Interviewer: How does a nanobody grip a site that is mostly loops, studded with lysines and cysteines, with little greasy surface to bury? The target is a bacterial nuclease, or possibly one domain of it.

Target sequence: MKKIVLTLLSLLILGTSAAQAETVVFNPNSKIYHKLSCHSAQICKVCIKIDKQEAIKRGGRPCKKCGG

Starting nanobody: QVQLQESGGGLVQAGGSLRLSCAASGNIFSILWEGWYRQAPGKERELVASIHRSGSGYYADSVKGRFTISRDNAKNTVYLQMNSLKPEDTAVYYCAAEPKRDGDYPDYDDDDWTYWGQGTQVTVSS

Backbone model:
């Protein structure tokens, strides 16, 4: 496959959207997701790092302190 | 109990600057977070910026690079420096604070804001 250049494709399909992929720190109990830098994320023992869109699919909402 | 008083709002032309202040009084040593929210007509209230007691600041994408939150511990005052203002920044701006919570539970993750100021109007004309 020649390139992917499929740049046009922006696609949405694979990691070509690396600029669209965003890792967050997600509390699976409260369903709050945080920016990686968030102070609350740094002290959260149950939190996991996952993709933001996956956190949203799991019912996640952005942290009211850091914006998620 | 904590009381918050905003000041510094007003009318400014696009491209201008304002500095909002939020003075805290009462049980100020319990405060862990302070922040600014805004609500424009017909919109939901949204986080603008926040600051943790450690000094770490966080910003909404729409204001990043233009607004700066800071804290003067000697005056118990949090500032929002707003530069390069746009008509879209027109809103009532609210200061908020969250106290330290008791307890150390592994799954505790409460992001509520307990104390709110009464708001200050910012109007940016084109």
């Amino acid at each position: 496959m020649k390139k992917i250049v499929l740049t046009l494709l922006s696609l949405l399909i694979l990691g070509t959207s690396a600029a669209q992929a965003e890792t967050v720190v997600f509390n699976p109990n409260s369903k709050i997701y945080h920016k990686l830098s968030c102070h609350s994320a740094q002290i959260c023992k149950v939190c996991i790092k996952i993709d933001k869109q996956e956190a949203i699919k799991r019912g996640g909402r952005p942290c009211k302190k850091c914006g998620g | 109990q904590v009381q918050l008083q905003e000041s510094g709002g007003g009318l400014v032309q696009a491209g201008g600057s304002l500095r909002l202040s939020c003075a805290a009084s009462g049980n100020i040593f319990s405060i862990l977070w302070e922040g600014w929210y805004r609500q424009a007509p017909g919109k939901e209230r949204e986080l603008v910026a926040s600051i943790h007691r450690s000094g770490s600041g966080y910003y909404a994408d729409s204001v990043k690079g233009r607004f700066t939150i800071s804290r003067d511990n000697a005056k118990n005052t949090v500032y929002l420096q707003m530069n390069s203002l746009k008509p879209e920044d027109t809103a009532v701006y609210y200061c908020a604070a969250e106290p330290k919570r008791d307890g150390d539970y592994p799954d505790y993750d409460d992001d509520d804001w307990t104390y709110w100021g009464q708001g200050t109007q910012v109007t940016v004309s084109s």

Designer: It has to match charges, satisfy exposed backbone and fit around the side chains. All the structures and binding effects here are computed, not measured. Numbering runs sequentially along each chain, not by an antibody scheme.

Interviewer: The first trial is S50G/D109E. In CDR2, S50 hydrogen-bonds to the backbone of target K65. In CDR3, D109 hydrogen-bonds to target N27, S30 and H34 and lies against I32.

Designer: The calculation strongly disfavors it and finds no reliable pose. Glycine removes a hydroxyl and glutamate pushes the carboxylate farther out, so either could spoil the polar fit.

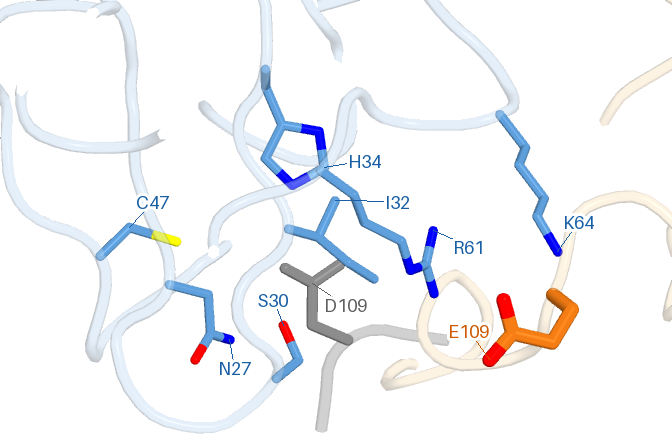
D109E is overlaid on the earlier pose near target N27, S30 and H34, with the old side chain gray, the new one orange and the target blue. Throughout, dashed lines are the polar contacts of just the one model drawn; the text counts only contacts that most of the models share.

Interviewer: What about E98D/P99L in CDR3? E98 rests against target K65, while P99 has no lasting contact.

Designer: This is favored by the calculation and becomes the current lead. D98 keeps that contact and adds a salt bridge to K65, while L99 stays clear of the target. The shorter acid may meet the lysine better, though the swaps aren't separated.

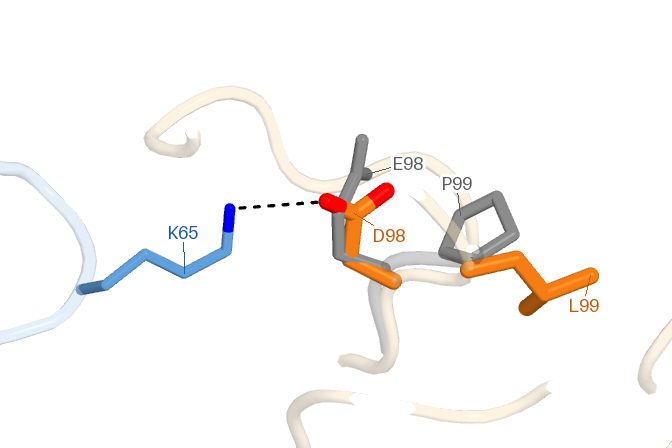
E98D/P99L is shown with target K65.

Interviewer: Next is S50A/D110I. S50 holds the backbone of target K65, and CDR3's D110 only grazes that lysine.

Designer: It is heavily disfavored, with no trustworthy pose. Alanine cannot make serine's hydrogen bond, and isoleucine removes an acid near a positive charge. Both losses could matter.

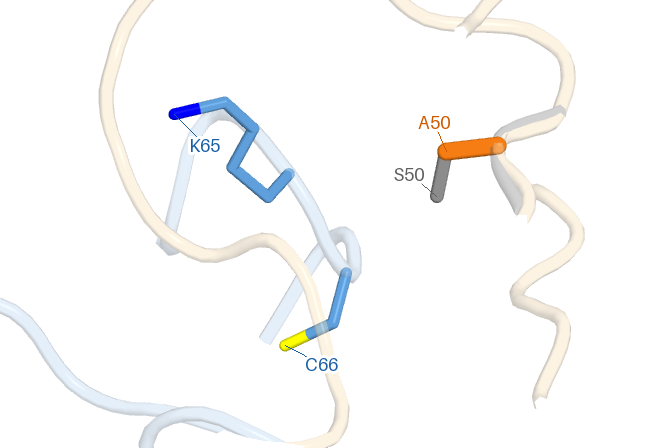
S50A is overlaid on the earlier pose beside target K65 and C66.

Interviewer: And S54G/Y58F in CDR2? S54 brushes target H39. Y58 hydrogen-bonds to the backbone of target S37 and H39 and lies against S37, C38 and C66.

Designer: The calculation is essentially indifferent, so the lead stays. G54 makes no stable contact. F58 gives up the hydrogen bonds but keeps the packing and reaches target K35. Binder W33 shifts from target H39 to C38, and binder L47 leaves target C66. The ring may matter more than its hydroxyl.

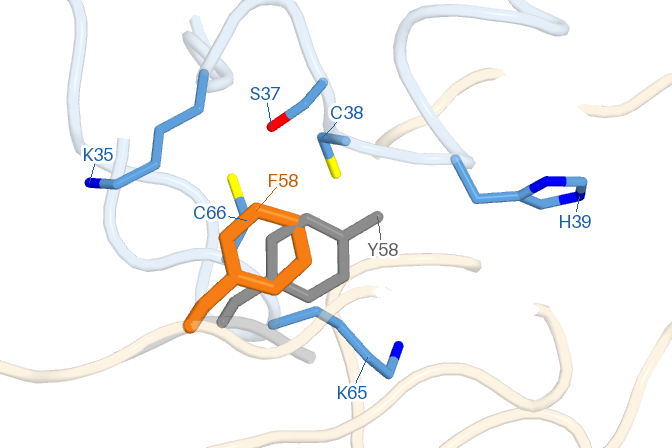
Y58F is shown with target K35, S37, C38, H39 and C66.

Interviewer: Y105D/Y108D changes CDR3. Y105 has no regular target contact, and Y108 just skims target N27.

Designer: The calculation favors it, and both swaps join the lead. Neither aspartate holds a contact, but their neighbors gain some: P106 meets target I43, and D107 bonds to the backbone of target K45 and touches V46. The loop probably settles differently, and extra negative charge may suit this basic surface.

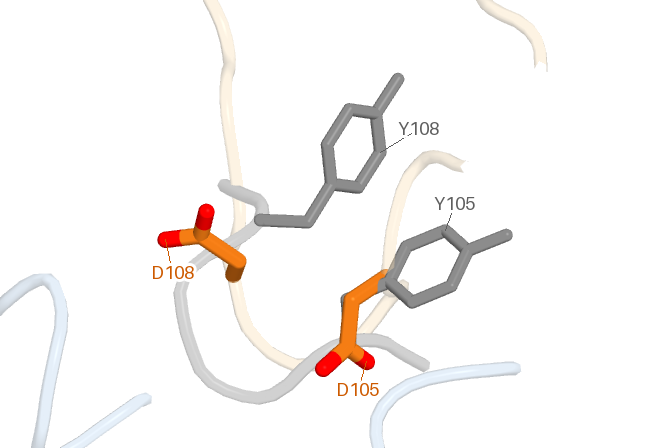
Y105D/Y108D is shown with no target residue near enough to draw.

Interviewer: Now S50A/D112Q. S50 and the backbone of CDR3's D112 both hydrogen-bond to target K65, and D112 forms a salt bridge with target K64.

Designer: It is sharply disfavored, and no dependable pose emerges. Neutral glutamine cannot form that salt bridge. S50A has now appeared in two such setbacks, which casts suspicion on it without isolating it.

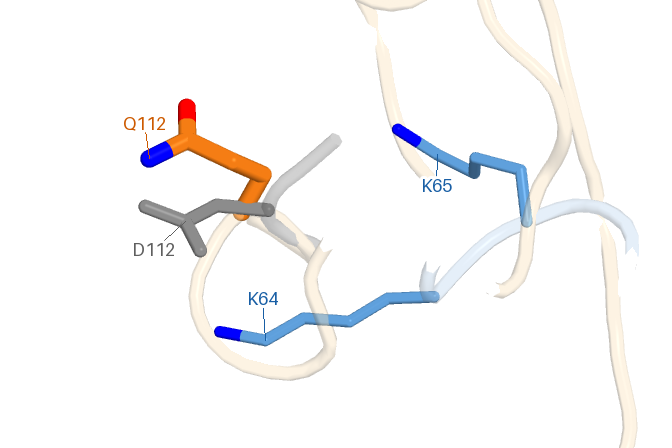
D112Q is overlaid on the earlier pose beside target K64 and K65.

Interviewer: How about D107G/D109N? D107 bonds to the backbone of target K45 and V46, and through its own backbone to N27. D109 bonds to target N27, S30 and H34.

Designer: The calculation disfavors this by a wide margin and cannot place the binder with confidence. Asparagine keeps aspartate's size but loses its charge and turns an acceptor into a donor. Glycine may also loosen the loop.

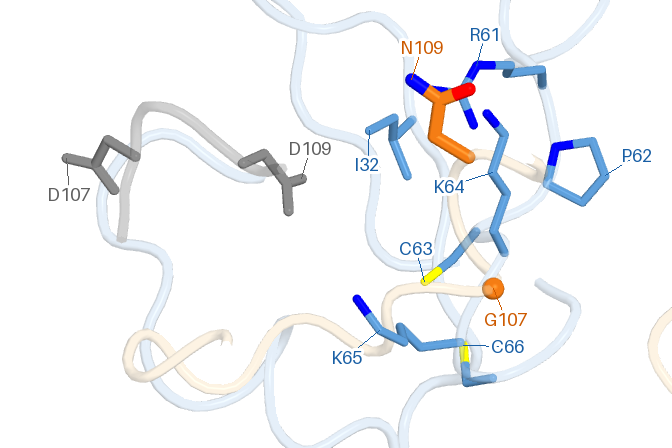
D107G/D109N is overlaid on the earlier pose, with target I32 and R61 through C66.

Interviewer: Then Y58M/D109Y, replacing the ring beside target S37, C38 and C66 and the acid at target N27, S30 and H34?

Designer: That is strongly disfavored. M58 retains the packing without the hydrogen bonds, while Y109 has no lasting contact. Binder W33 and P106 pick up target C38 and C44 respectively, but D107 loses its bond to target K45 and its contact with V46. Tyrosine is probably too bulky for the aspartate's niche.

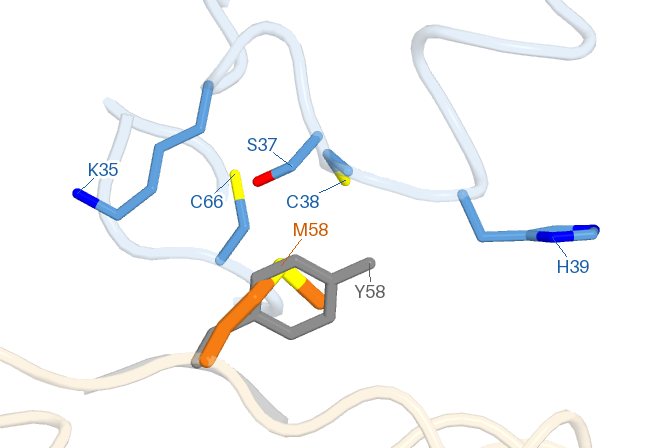
Y58M is shown with target S37, C38, H39 and C66.

Interviewer: Consider D107H/D112Y. D107 sits at target N27, K45 and V46, and D112 at target K64 and K65.

Designer: The result is heavily disfavored by the calculation. H107 touches target C44 instead, and Y112 keeps the backbone bond but has no salt bridge. Binder D110 gains target S40, C63 and K64, while D109 loses N27 and S30. Trading acids for rings seems to pull the loop out of register.

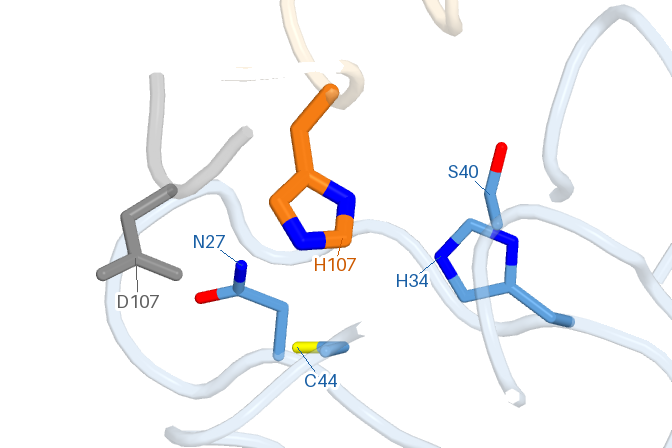
D107H is shown near target N27, H34, S40 and C44, with the old binder overlaid on the new pose.

Interviewer: What of H52L/Y58S? CDR2's H52 leans on target H39, and Y58 covers target S37, C38 and C66.

Designer: It is greatly disfavored, leaving the pose uncertain. Serine is too short to cover what tyrosine did, and leucine lacks histidine's flat face, so this patch probably loses its fit.

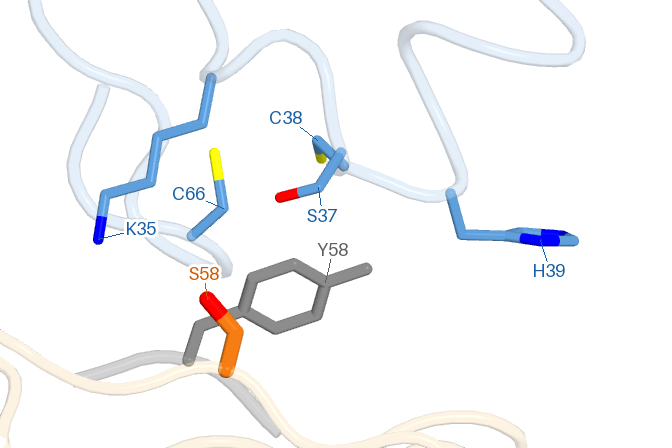
Y58S is shown with target S37, C38, H39 and C66.

Interviewer: And H52S/D109Y, changing the contact with target H39 and the bonds to target N27, S30 and H34?

Designer: The calculation strongly disfavors it. S52 still touches H39, but Y109 again finds no stable partner. Binder W33 gains target C38 and S40, while binder L47 loses C66 and D111 loses C63. The missing D109 bonds are the likelier cause, though H52S may contribute.

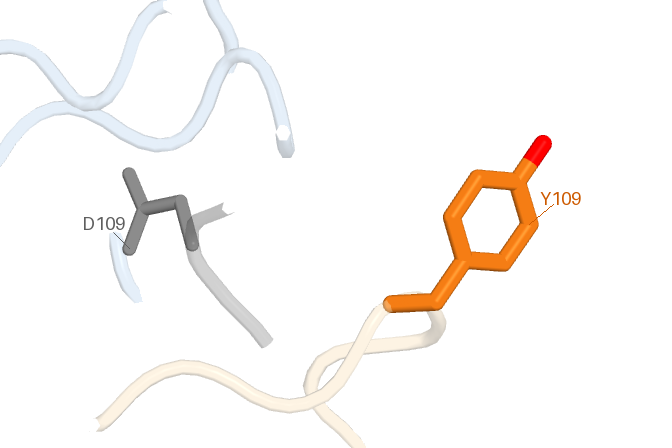
D109Y is shown with the old binder overlaid on the new pose and no target residue near enough to draw.

Interviewer: Take S54Y/Y58F. S54 grazes target H39, while Y58 packs beside it and bonds to the backbone of target S37 and H39.

Designer: This one is disfavored by the calculation. Y54 still only grazes H39, and F58 packs as it did before. Binder W33 gains target C38, but L47 loses C66 and D109 loses its bond to N27. Since Y58F was tolerated alongside S54G, bulk at 54 is suspect, although the lead has also changed since then.

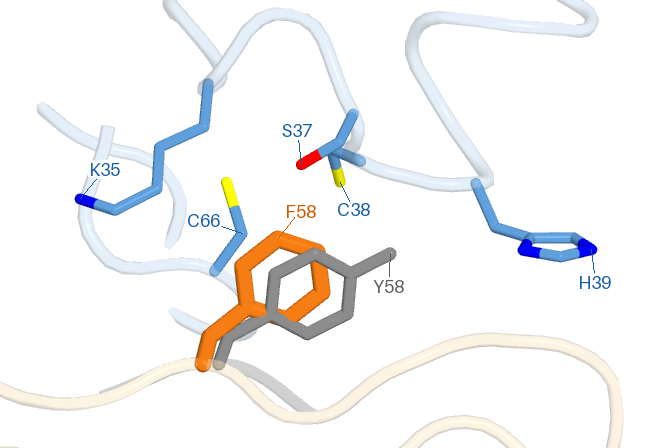
Y58F is shown among target K35, S37, C38, H39 and C66.

Interviewer: What happens with S50D/H52Y? S50 bonds to the backbone of target K65, and H52 meets target H39.

Designer: It is sharply disfavored, with no convincing pose. If serine donates its hydrogen bond to a backbone carbonyl, aspartate could not replace it, even near a lysine. Tyrosine might also crowd H39.

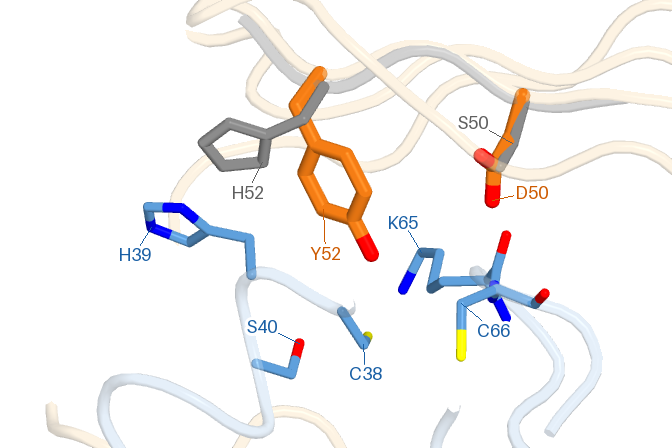
S50D/H52Y is overlaid on the earlier pose near target H39, K65 and C66.

Interviewer: Now D111N/D112G. CDR3's D111 forms a salt bridge with target R61, bonds to the backbone of K64 and K65, and packs against I32, C63 and K64. D112 pairs with target K64 and bonds to K65.

Designer: The calculation disfavors it heavily. Both new residues merely brush R61 and K64. The salt bridges and backbone bonds vanish together, suggesting that this acidic pair helps anchor the loop.

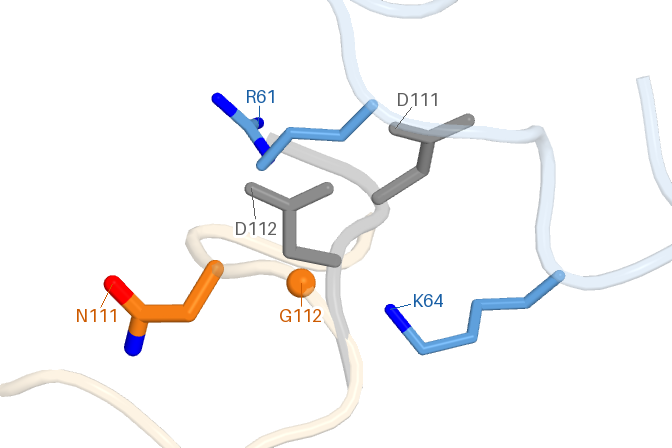
D111N/D112G is shown with target R61 and K64, with the old binder overlaid on the new pose.

Interviewer: And W33L/Y59F? W33, in CDR1, rests against target H39 and K65. Y59, in CDR2, lightly touches target K35.

Designer: It is strongly disfavored and yields no reliable pose. Leucine probably cannot span the histidine and lysine as the broad indole does, though Y59F cannot be cleared.

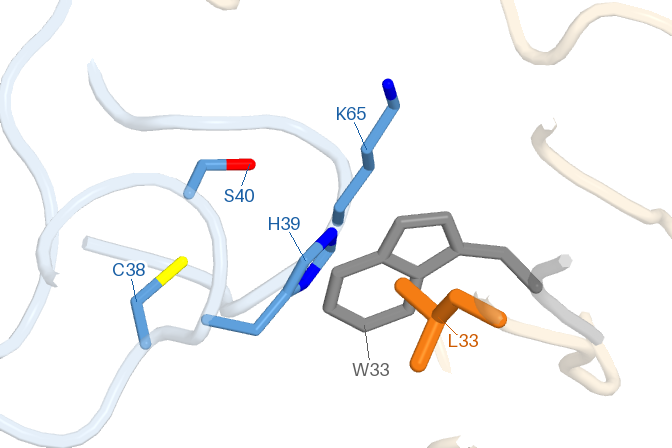
W33L is shown with target C38, H39, S40 and K65.

Interviewer: What about G57A/T114P, in CDR2 and CDR3? Neither old residue has a lasting target contact.

Designer: The calculation favors it, so both swaps enter the lead. The new residues also stay off the target, and binder D111 loses target C63, so contacts don't explain the gain. Alanine and proline both restrict the backbone, which might steady the loops.

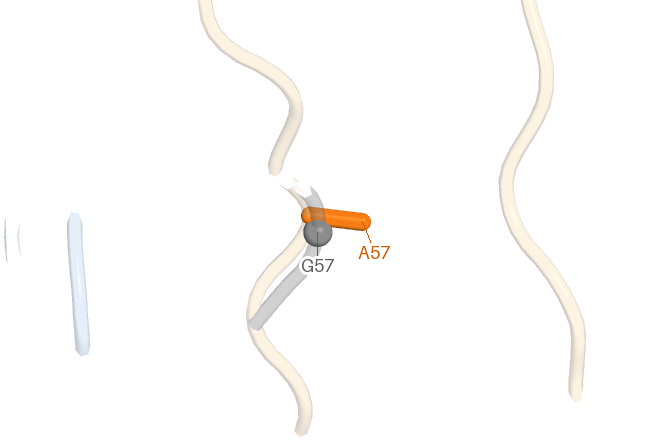
G57A is shown with no target residue near enough to draw.

Interviewer: Then Y58G/D111L. Y58 covers target S37, C38 and C66 and bonds to the backbone there. D111 pairs with target R61 and holds I32 and K64.

Designer: It is disfavored by a large margin. G58 loses contact and L111 only skims target K64. Binder D61 gains a salt bridge to target K35, and binder K64 no longer sits near that like charge, but this apparently cannot make up for the ring and the acid.

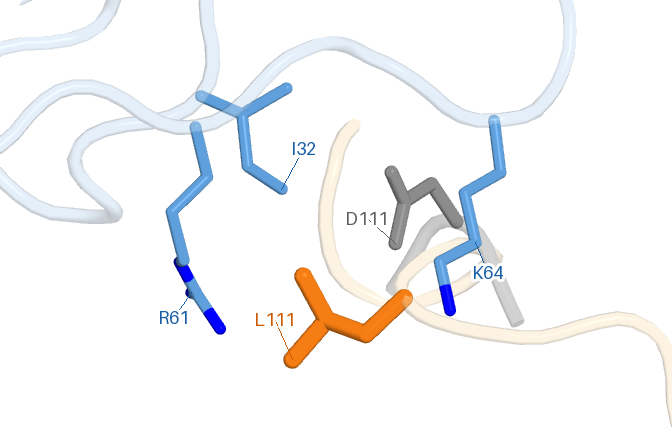
D111L is shown with target I32, R61 and K64, with the old binder overlaid on the new pose.

Interviewer: Which design comes out best overall?

Designer: The one carrying G57A/E98D/P99L/Y105D/Y108D/T114P. The calculation strongly favors it over the start, with moderate confidence in the predicted interface.

Final nanobody: QVQLQESGGGLVQAGGSLRLSCAASGNIFSILWEGWYRQAPGKERELVASIHRSGSAYYADSVKGRFTISRDNAKNTVYLQMNSLKPEDTAVYYCAADLKRDGDDPDDDDDDWPYWGQGTQVTVSS

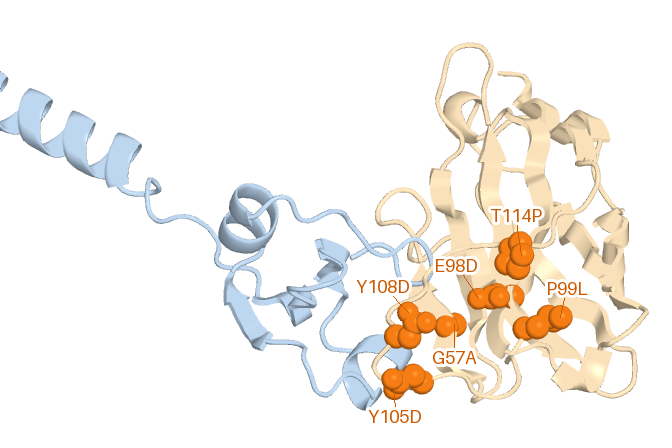
The whole final complex shows the target in pale blue, the binder in pale orange and the changed side chains as orange spheres.

Interviewer: So what does this target want from a binder?

Designer: The predictions favor an acidic CDR3: D98 at target K65, D111 at R61, D107 at the K45 backbone, D109 among N27, S30 and H34, and D112 beside K64 and K65. They favor keeping the small hydroxyl of binder S50, the rings of W33 and H52 against target H39, and an aromatic at 58 over target C38 and C66. Binder Y37 and W113 also bond to the backbone of target K64, though neither is varied.

Avoid neutralizing or enlarging those acids, replacing S50, shrinking the rings and, more tentatively, adding bulk at 54. The predicted gains come from a shorter acid at 98 and from swaps outside the direct contacts. Because every swap has a partner, each position's role remains an inference.